Target, a membrane-associated phospholipid phosphatase from Armatimonas: MRIFLAAGIAALTLALAPRVQAQTGLPDRPTARFFSGSGNVAFLAGGLLASDRREGVRALVTSTVVVTGLKYSTRERRPDGSTHDSFPSGHASAAFTIAGMAAARAHSGTEAALWYLGAGLIADSRVTLKRHYPHDVVVGGLLGLLVARSPALRLRF

Starting nanobody: QVKLEESGGGLVQAGGSLRLSCAASERTFGLSLFAWFRQAPGAEREFVAVISWNVGITYYADSVKGRFTISRDNAKVTVYLQMNNLKREDTAVYFCAVFRPGGGEDPDDPSVYWGQGTQVTVSS

Here is the predicted structure of the unmutated complex.
Amino acid sequence: MRIFLAAGIAALTLALAPRVQAQTGLPDRPTARFFSGSGNVAFLAGGLLASDRREGVRALVTSTVVVTGLKYSTRERRPDGSTHDSFPSGHASAAFTIAGMAAARAHSGTEAALWYLGAGLIADSRVTLKRHYPHDVVVGGLLGLLVARSPALRLRF
Amino acid sequence: QVKLEESGGGLVQAGGSLRLSCAASERTFGLSLFAWFRQAPGAEREFVAVISWNVGITYYADSVKGRFTISRDNAKVTVYLQMNNLKREDTAVYFCAVFRPGGGEDPDDPSVYWGQGTQVTVSS
């Protein structure tokens, strides 16, 4: 059942993407907007449902607090010139947090890989949209993986 | 900027009931986790309950499980805490919080917002 749910979530996320276009190494902007927007919401919601309820919530709260604090203390300007909250990427952190939490309950390596692929697509969309530098996304993703792999690092409440 | 307004606190006798409300100033796109925390005098702030706005997943502290129910009203952008069979130990200032893990509309930052709190006092 969980393998069908995870595969269904990943497939639905990809199938709901705008028209897929041939790319020269980067996703097109409509596809990137989908993975940054409604696709991201669906991914996080689906991943939370596929994870342990208590630990999934704790992990997402932990990621939110850590990334918010880092954004306020570093004040890095975004590539698109908008705001001073670039480092690290919140999309990348939340996506990899929940992907790691869902993958921990995966019934197969294929299911786990699909969760990480979805998180990777969300993270890459941020660079395509000029919302984050690559290092913002890499550090955000690593923070998410760390929170997902290390229960001791999650806020206890 | 999301602002949270708590209401519904007050004085109630042990065994009684209260319903707290937490109204958000604006609807946000993205995954949101709304939570209630409480702080008794001289104590640390402690978790009470959380609801995932988007999917309705709930989780409760052991001390309130079975007595408290967290819920949401999508139209009013409001989260409720129904508190039944109140005990003297439930006396505290109750705070609403929202955790937005990231992702959503612009600005797309993860964020944490707190309300100012509402006093709940349970008398014997």

The site was mostly helical, with a nonpolar stretch including target Val41, Leu44, Ala45, Leu48, Leu49, Val57, Leu60 and Val61. Target Arg53, Arg54 and His91 also lay in helices, and Arg131 and Phe157 in loops. Numbering is sequential along each chain, not an antibody scheme, and residues belong to the binder unless called the target's. All structures and outcomes here were computed, so real binding may differ.

## Variant 1

In CDR1, p.Phe29Trp replaced a ring resting on target Gly37, Ser38 and Val41, while p.Ser52Arg changed a CDR2 residue grazing target Leu48. Predicted binding was far weaker. The model could not place the binder reliably, perhaps because arginine put a charge against a nonpolar surface.

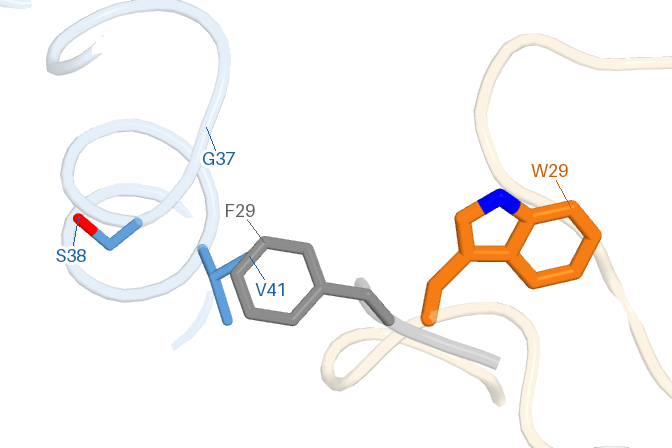
p.Phe29Trp overlaid on the earlier pose by target Gly37, Ser38 and Val41, with the old side chain gray, the new orange and the target blue. Each close-up shows one of several predicted models, with close polar atoms joined by dashes; the discussion ignores those that don't recur across predictions.

## Variant 2

p.Phe29Asn removed the same ring, and p.Arg100Gly removed a CDR3 side chain that brushed target Thr64. The modelled interface deteriorated sharply, leaving no dependable pose. Lost packing or a floppier CDR3 could have been responsible.

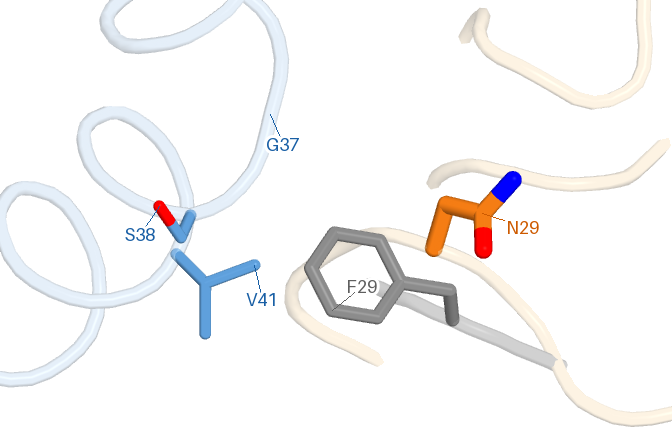
p.Phe29Asn beside target Gly37, Ser38 and Val41.

## Variant 3

In CDR3, p.Pro101Phe altered a contact with target Leu60, and p.Asp108Glu lengthened an acid that lay against target His91 and paired with target Arg126 and Arg131. This was a much poorer predicted binder, with an uncertain placement. Proline's backbone restraint may have mattered, as may the acid's reach.

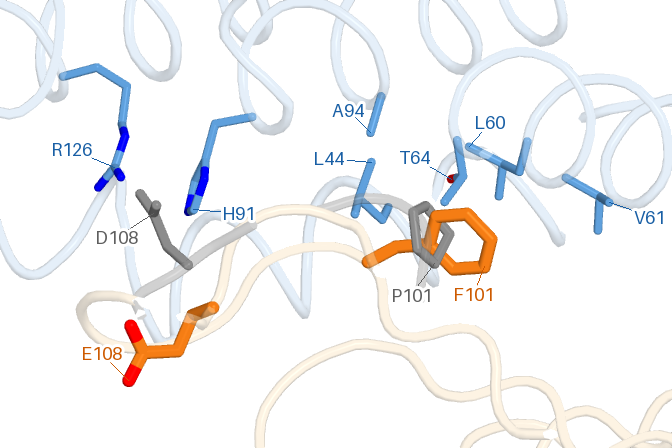
p.Pro101Phe and p.Asp108Glu near target Leu60, His91 and Arg126.

## Variant 4

p.Val55Leu enlarged a CDR2 residue touching target Leu49, and p.Gly102Phe added a ring where CDR3 skimmed target Asn40, Leu44, Gly90 and His91. Predicted affinity decreased steeply. No trustworthy pose emerged, possibly because a ring could not fit where glycine had.

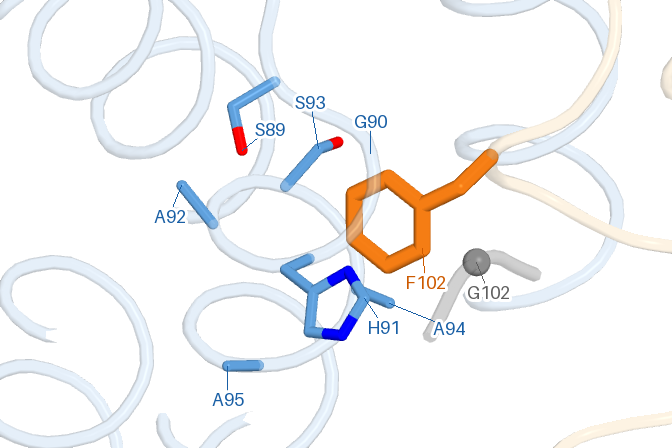
p.Gly102Phe overlaid on the earlier pose by target Gly90, His91 and Ala94.

## Variant 5

p.Gly30Lys changed a residue just reaching target Val41, and p.Pro107Lys one without a lasting contact. The pair was predicted to be strongly deleterious, and the binding mode became unclear. Added positive charge may have suited this arginine-bearing site badly.

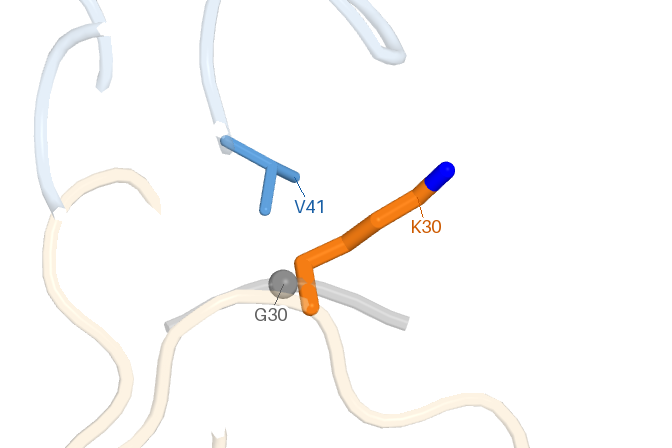
p.Gly30Lys beside target Val41.

## Variant 6

p.Pro101Ile replaced the proline on target Leu60, together with p.Gly103Leu at the edge of target Asn40 and His91. Predicted binding was much weaker. With no credible pose to inspect, a distorted or crowded CDR3 was only a guess.

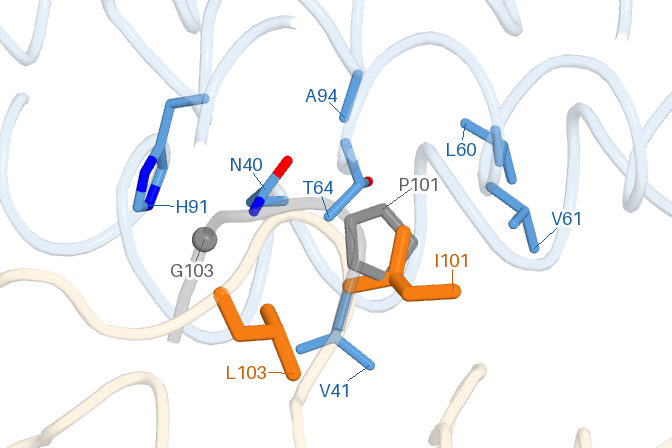
p.Pro101Ile and p.Gly103Leu near target Asn40, Leu60 and His91.

## Variant 7

p.Ile57Val trimmed a CDR2 contact with target Leu48, Leu49 and Arg53, while p.Pro101Lys put a charge where proline met target Leu60. The modelled interface deteriorated severely and its geometry was unresolved. Aromatic, aliphatic and charged replacements of Pro101 had all fared alike, suggesting that proline shaped the loop, although none was tested alone. The starting sequence remained the working design.

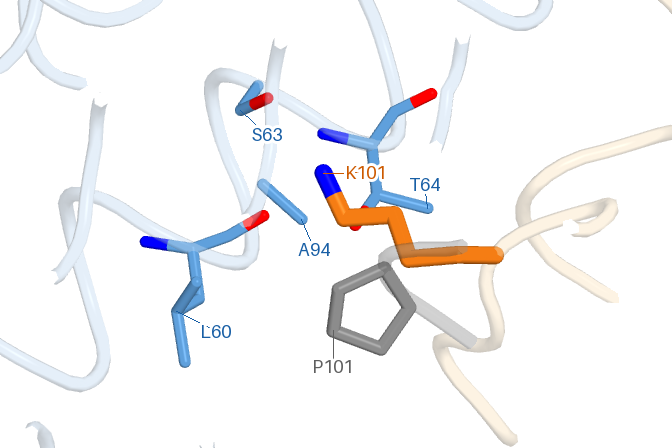
p.Pro101Lys overlaid on the earlier pose by target Leu60, Ser63 and Thr64.

## Variant 8

p.Thr28Ile in CDR1 and p.Glu105Asp in CDR3 changed residues that had no consistent target contact. Predicted affinity increased, and this became the working design. Asp105 formed a salt bridge with target Arg126 and a backbone hydrogen bond to target Arg131, whereas Ile28 stayed off the surface. The shorter acid may have placed its charge better, though its effect was not isolated.

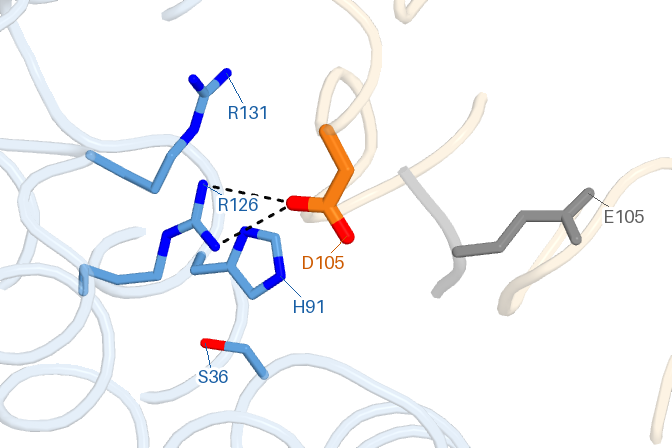
p.Glu105Asp near target Arg126 and Arg131, with the old binder overlaid on the new pose.

## Variant 9

p.Leu31Trp enlarged a CDR1 residue on target Leu44 and Ala45. Alongside it, p.Tyr59Asp removed a CDR2 ring that now packed against and hydrogen-bonded to both target Arg54 and Phe157. The result was a far poorer predicted binder and was dropped. Trp31 additionally reached target Leu48 and Asp59 paired with target Arg54, but Phe29 and Val55 lost packing, as did position 59 with target Phe157. The bulky indole may have pushed its neighbours off the helix.

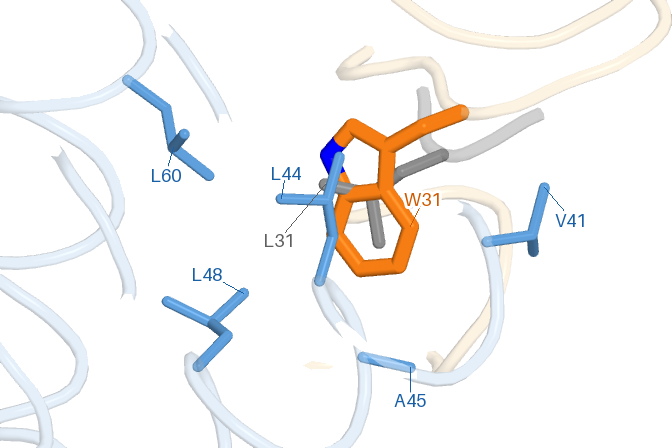
p.Leu31Trp among target Leu44, Ala45 and Leu48.

## Variant 10

p.Val50Ala shortened a contact with target Val57, and p.Ile57Tyr replaced the residue on target Leu48, Leu49 and Arg53. Together they were predicted to be roughly neutral and were not kept. The pose shifted: Ala50 lost its contact, Tyr57 lay on target Arg53 and Arg54, and Phe29 and Val55 gave up packing. New contacts from Leu31, Leu33 and Thr58 may have compensated.

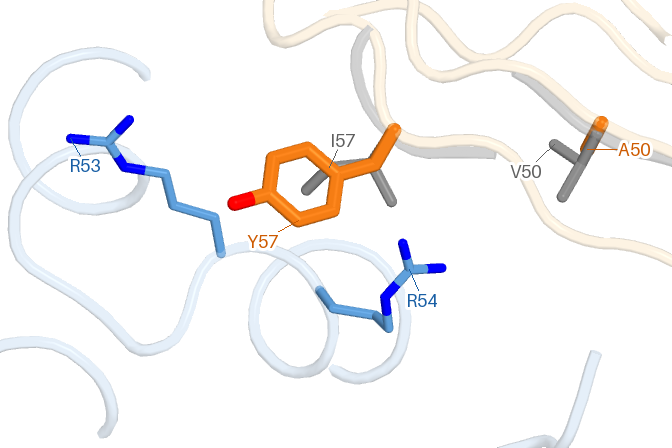
p.Ile57Tyr and p.Val50Ala near target Arg53 and Arg54, with the old binder overlaid on the new pose.

## Variant 11

p.Phe29Ile replaced the ring on target Gly37 and Val41, and p.Gly104His changed a residue skirting target Arg78. Predicted binding was about the same, so the working design stood. Ile29 held no contact and His104 only brushed target His91, suggesting that the ring at 29 was dispensable.

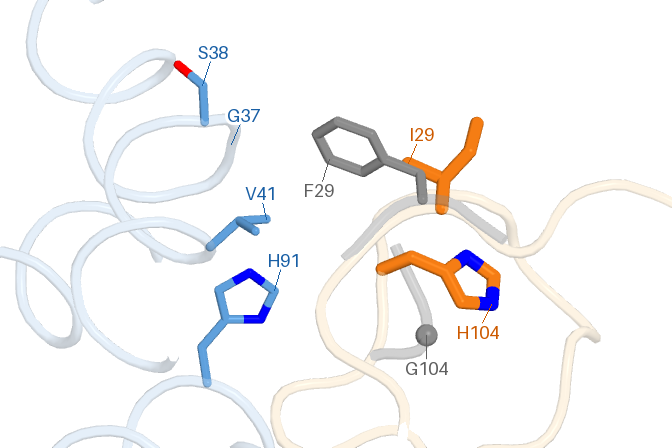
p.Phe29Ile and p.Gly104His near target Gly37, Val41 and His91.

## Variant 12

p.Ser52Val and p.Arg100Thr changed residues lightly touching target Leu48 and Thr64, respectively. The modelled interface improved, and both were carried forward. Val52 packed against target Leu48, while Thr100 remained marginal. Leu33 gained target Val57 and Asp106 paired with target Arg131, though Val55 left target Ala45 and Tyr59 lost its bond to target Phe157. A small nonpolar residue at 52 plausibly suited the leucine better than serine or arginine, but removing the charge at 100 could also have helped.

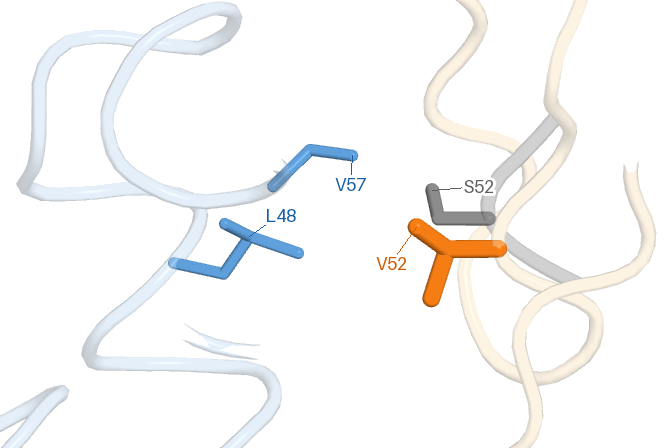
p.Ser52Val beside target Leu48 and Val57.

## Variant 13

p.Leu31Val shortened the residue on target Leu44 and Ala45, and p.Asn54Ala changed one grazing target Val41. Predicted affinity decreased, and neither was retained. Val31 kept both partners and Ala54 lost only a faint contact, so the contacts did not clearly explain the decline.

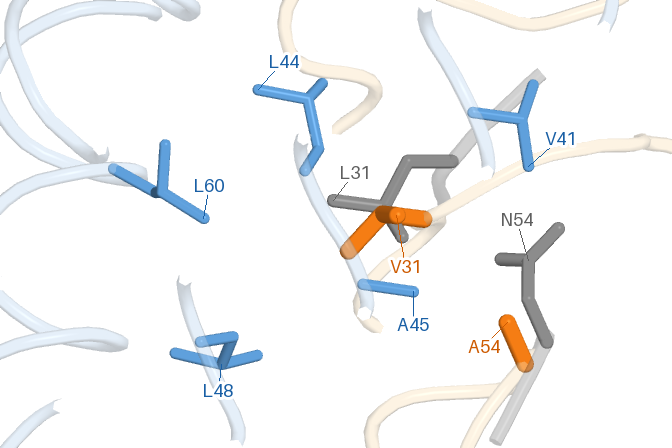
p.Leu31Val and p.Asn54Ala near target Val41, Leu44 and Ala45.

## Variant 14

p.Leu31Ala cut further into the side chain on target Leu44 and Ala45, while p.Tyr59Leu replaced the ring that packed on and hydrogen-bonded to target Arg54. This was a poorer predicted binder and was set aside. Ala31 kept only target Leu44, while Leu59 lost the hydrogen bond but spanned target Arg54 and Val57. With larger and smaller residues both appearing in weaker predictions, leucine seemed the best size at 31, though each came with another replacement.

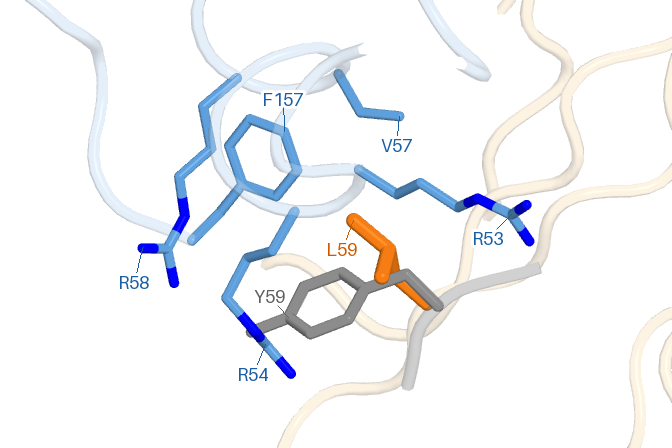
p.Tyr59Leu beside target Arg54 and Val57.

## Variant 15

p.Thr58Ala changed a residue just touching target Arg53, and p.Tyr59Val again removed the ring and hydrogen bond at target Arg54. Predicted affinity was essentially unchanged, and the pair was not adopted. Ala58 lost contact, but Val59 covered target Arg54 and Val57. Tyr60 gained a backbone hydrogen bond to target Arg54, while Lys65 came near that like charge, so gains and losses may have cancelled.

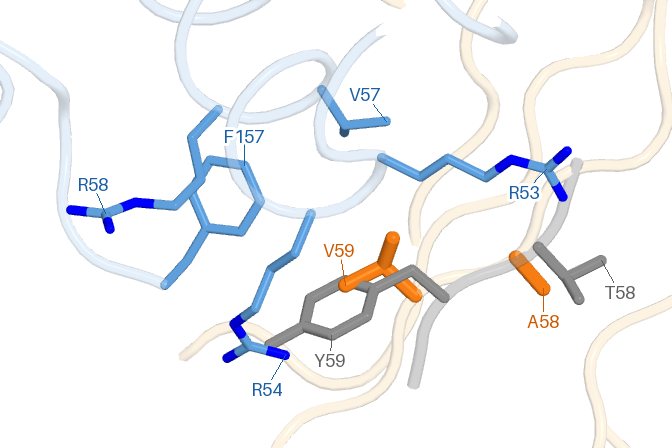
p.Tyr59Val and p.Thr58Ala near target Arg53, Arg54 and Val57.

## Variant 16

p.Phe29Ser replaced a ring that by now had no stable contact, and p.Pro107Asp a proline now resting on target Thr83. The combination was predicted to be about neutral and was left behind. Ser29 stayed clear, and Asp107 only approached target Arg126 and Arg131 as Asp106 lost its salt bridge. Tyr59 gained contacts with target Arg58 and Phe157. The extra acid apparently added little.

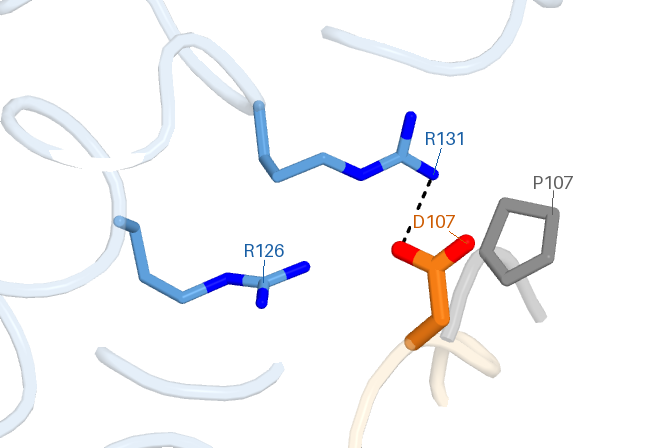
p.Pro107Asp near target Arg126 and Arg131, with the old binder overlaid on the new pose.

## Variant 17

p.Leu33Ile reshaped a CDR1 residue on target Val57, and p.Tyr59Ile replaced the tyrosine packed and hydrogen-bonded against target Arg54. Predicted binding was stronger, and both were kept. Ile33 touched target Val57 and Val61, Ile59 lay on target Arg54 and Val57, and Val55 regained target Ala45, although Asp106 lost its salt bridge. Fuller nonpolar coverage was the likely reason. Leucine and valine at 59 had reached the same partners without a net gain, so that contact alone could not be credited.

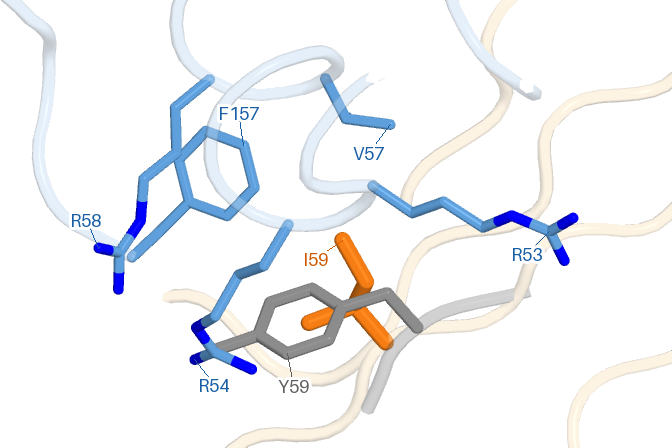
p.Tyr59Ile beside target Arg54 and Val57.

## The resulting design

Variant 17 was the best overall, a far better predicted binder than the start, with a confidently modelled interface. It carried p.Thr28Ile, p.Leu33Ile, p.Ser52Val, p.Tyr59Ile, p.Arg100Thr and p.Glu105Asp.

Final sequence: QVKLEESGGGLVQAGGSLRLSCAASERIFGLSIFAWFRQAPGAEREFVAVIVWNVGITIYADSVKGRFTISRDNAKVTVYLQMNNLKREDTAVYFCAVFTPGGGDDPDDPSVYWGQGTQVTVSS

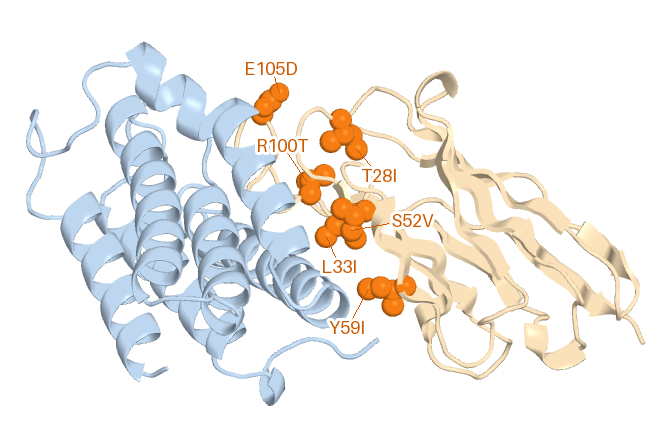
The final complex, with the target pale blue, the binder pale orange and the replaced side chains as orange spheres.

For this target, the predictions favored medium-sized aliphatic side chains along the nonpolar helices. Leu31, Val52, Val55 and Ile57 covered target Leu44, Ala45, Leu48 and Leu49, while Ile33 and Ile59 covered target Val57, Val61 and Arg54. Aromatic Phe47, in the framework, met target Phe157, and Phe99 met target Val61 and Val65. In CDR3, they favored keeping Pro101 on target Leu60 and Gly102, whose backbone hydrogen-bonded to target His91. Salt bridges came and went, and none featured in the final interface.

The predictions argued against resizing Leu31, replacing Pro101, adding bulk at Gly102 or Gly103, and introducing lysine or arginine near the site. Because replacements always came in pairs, each of these preferences remained an inference.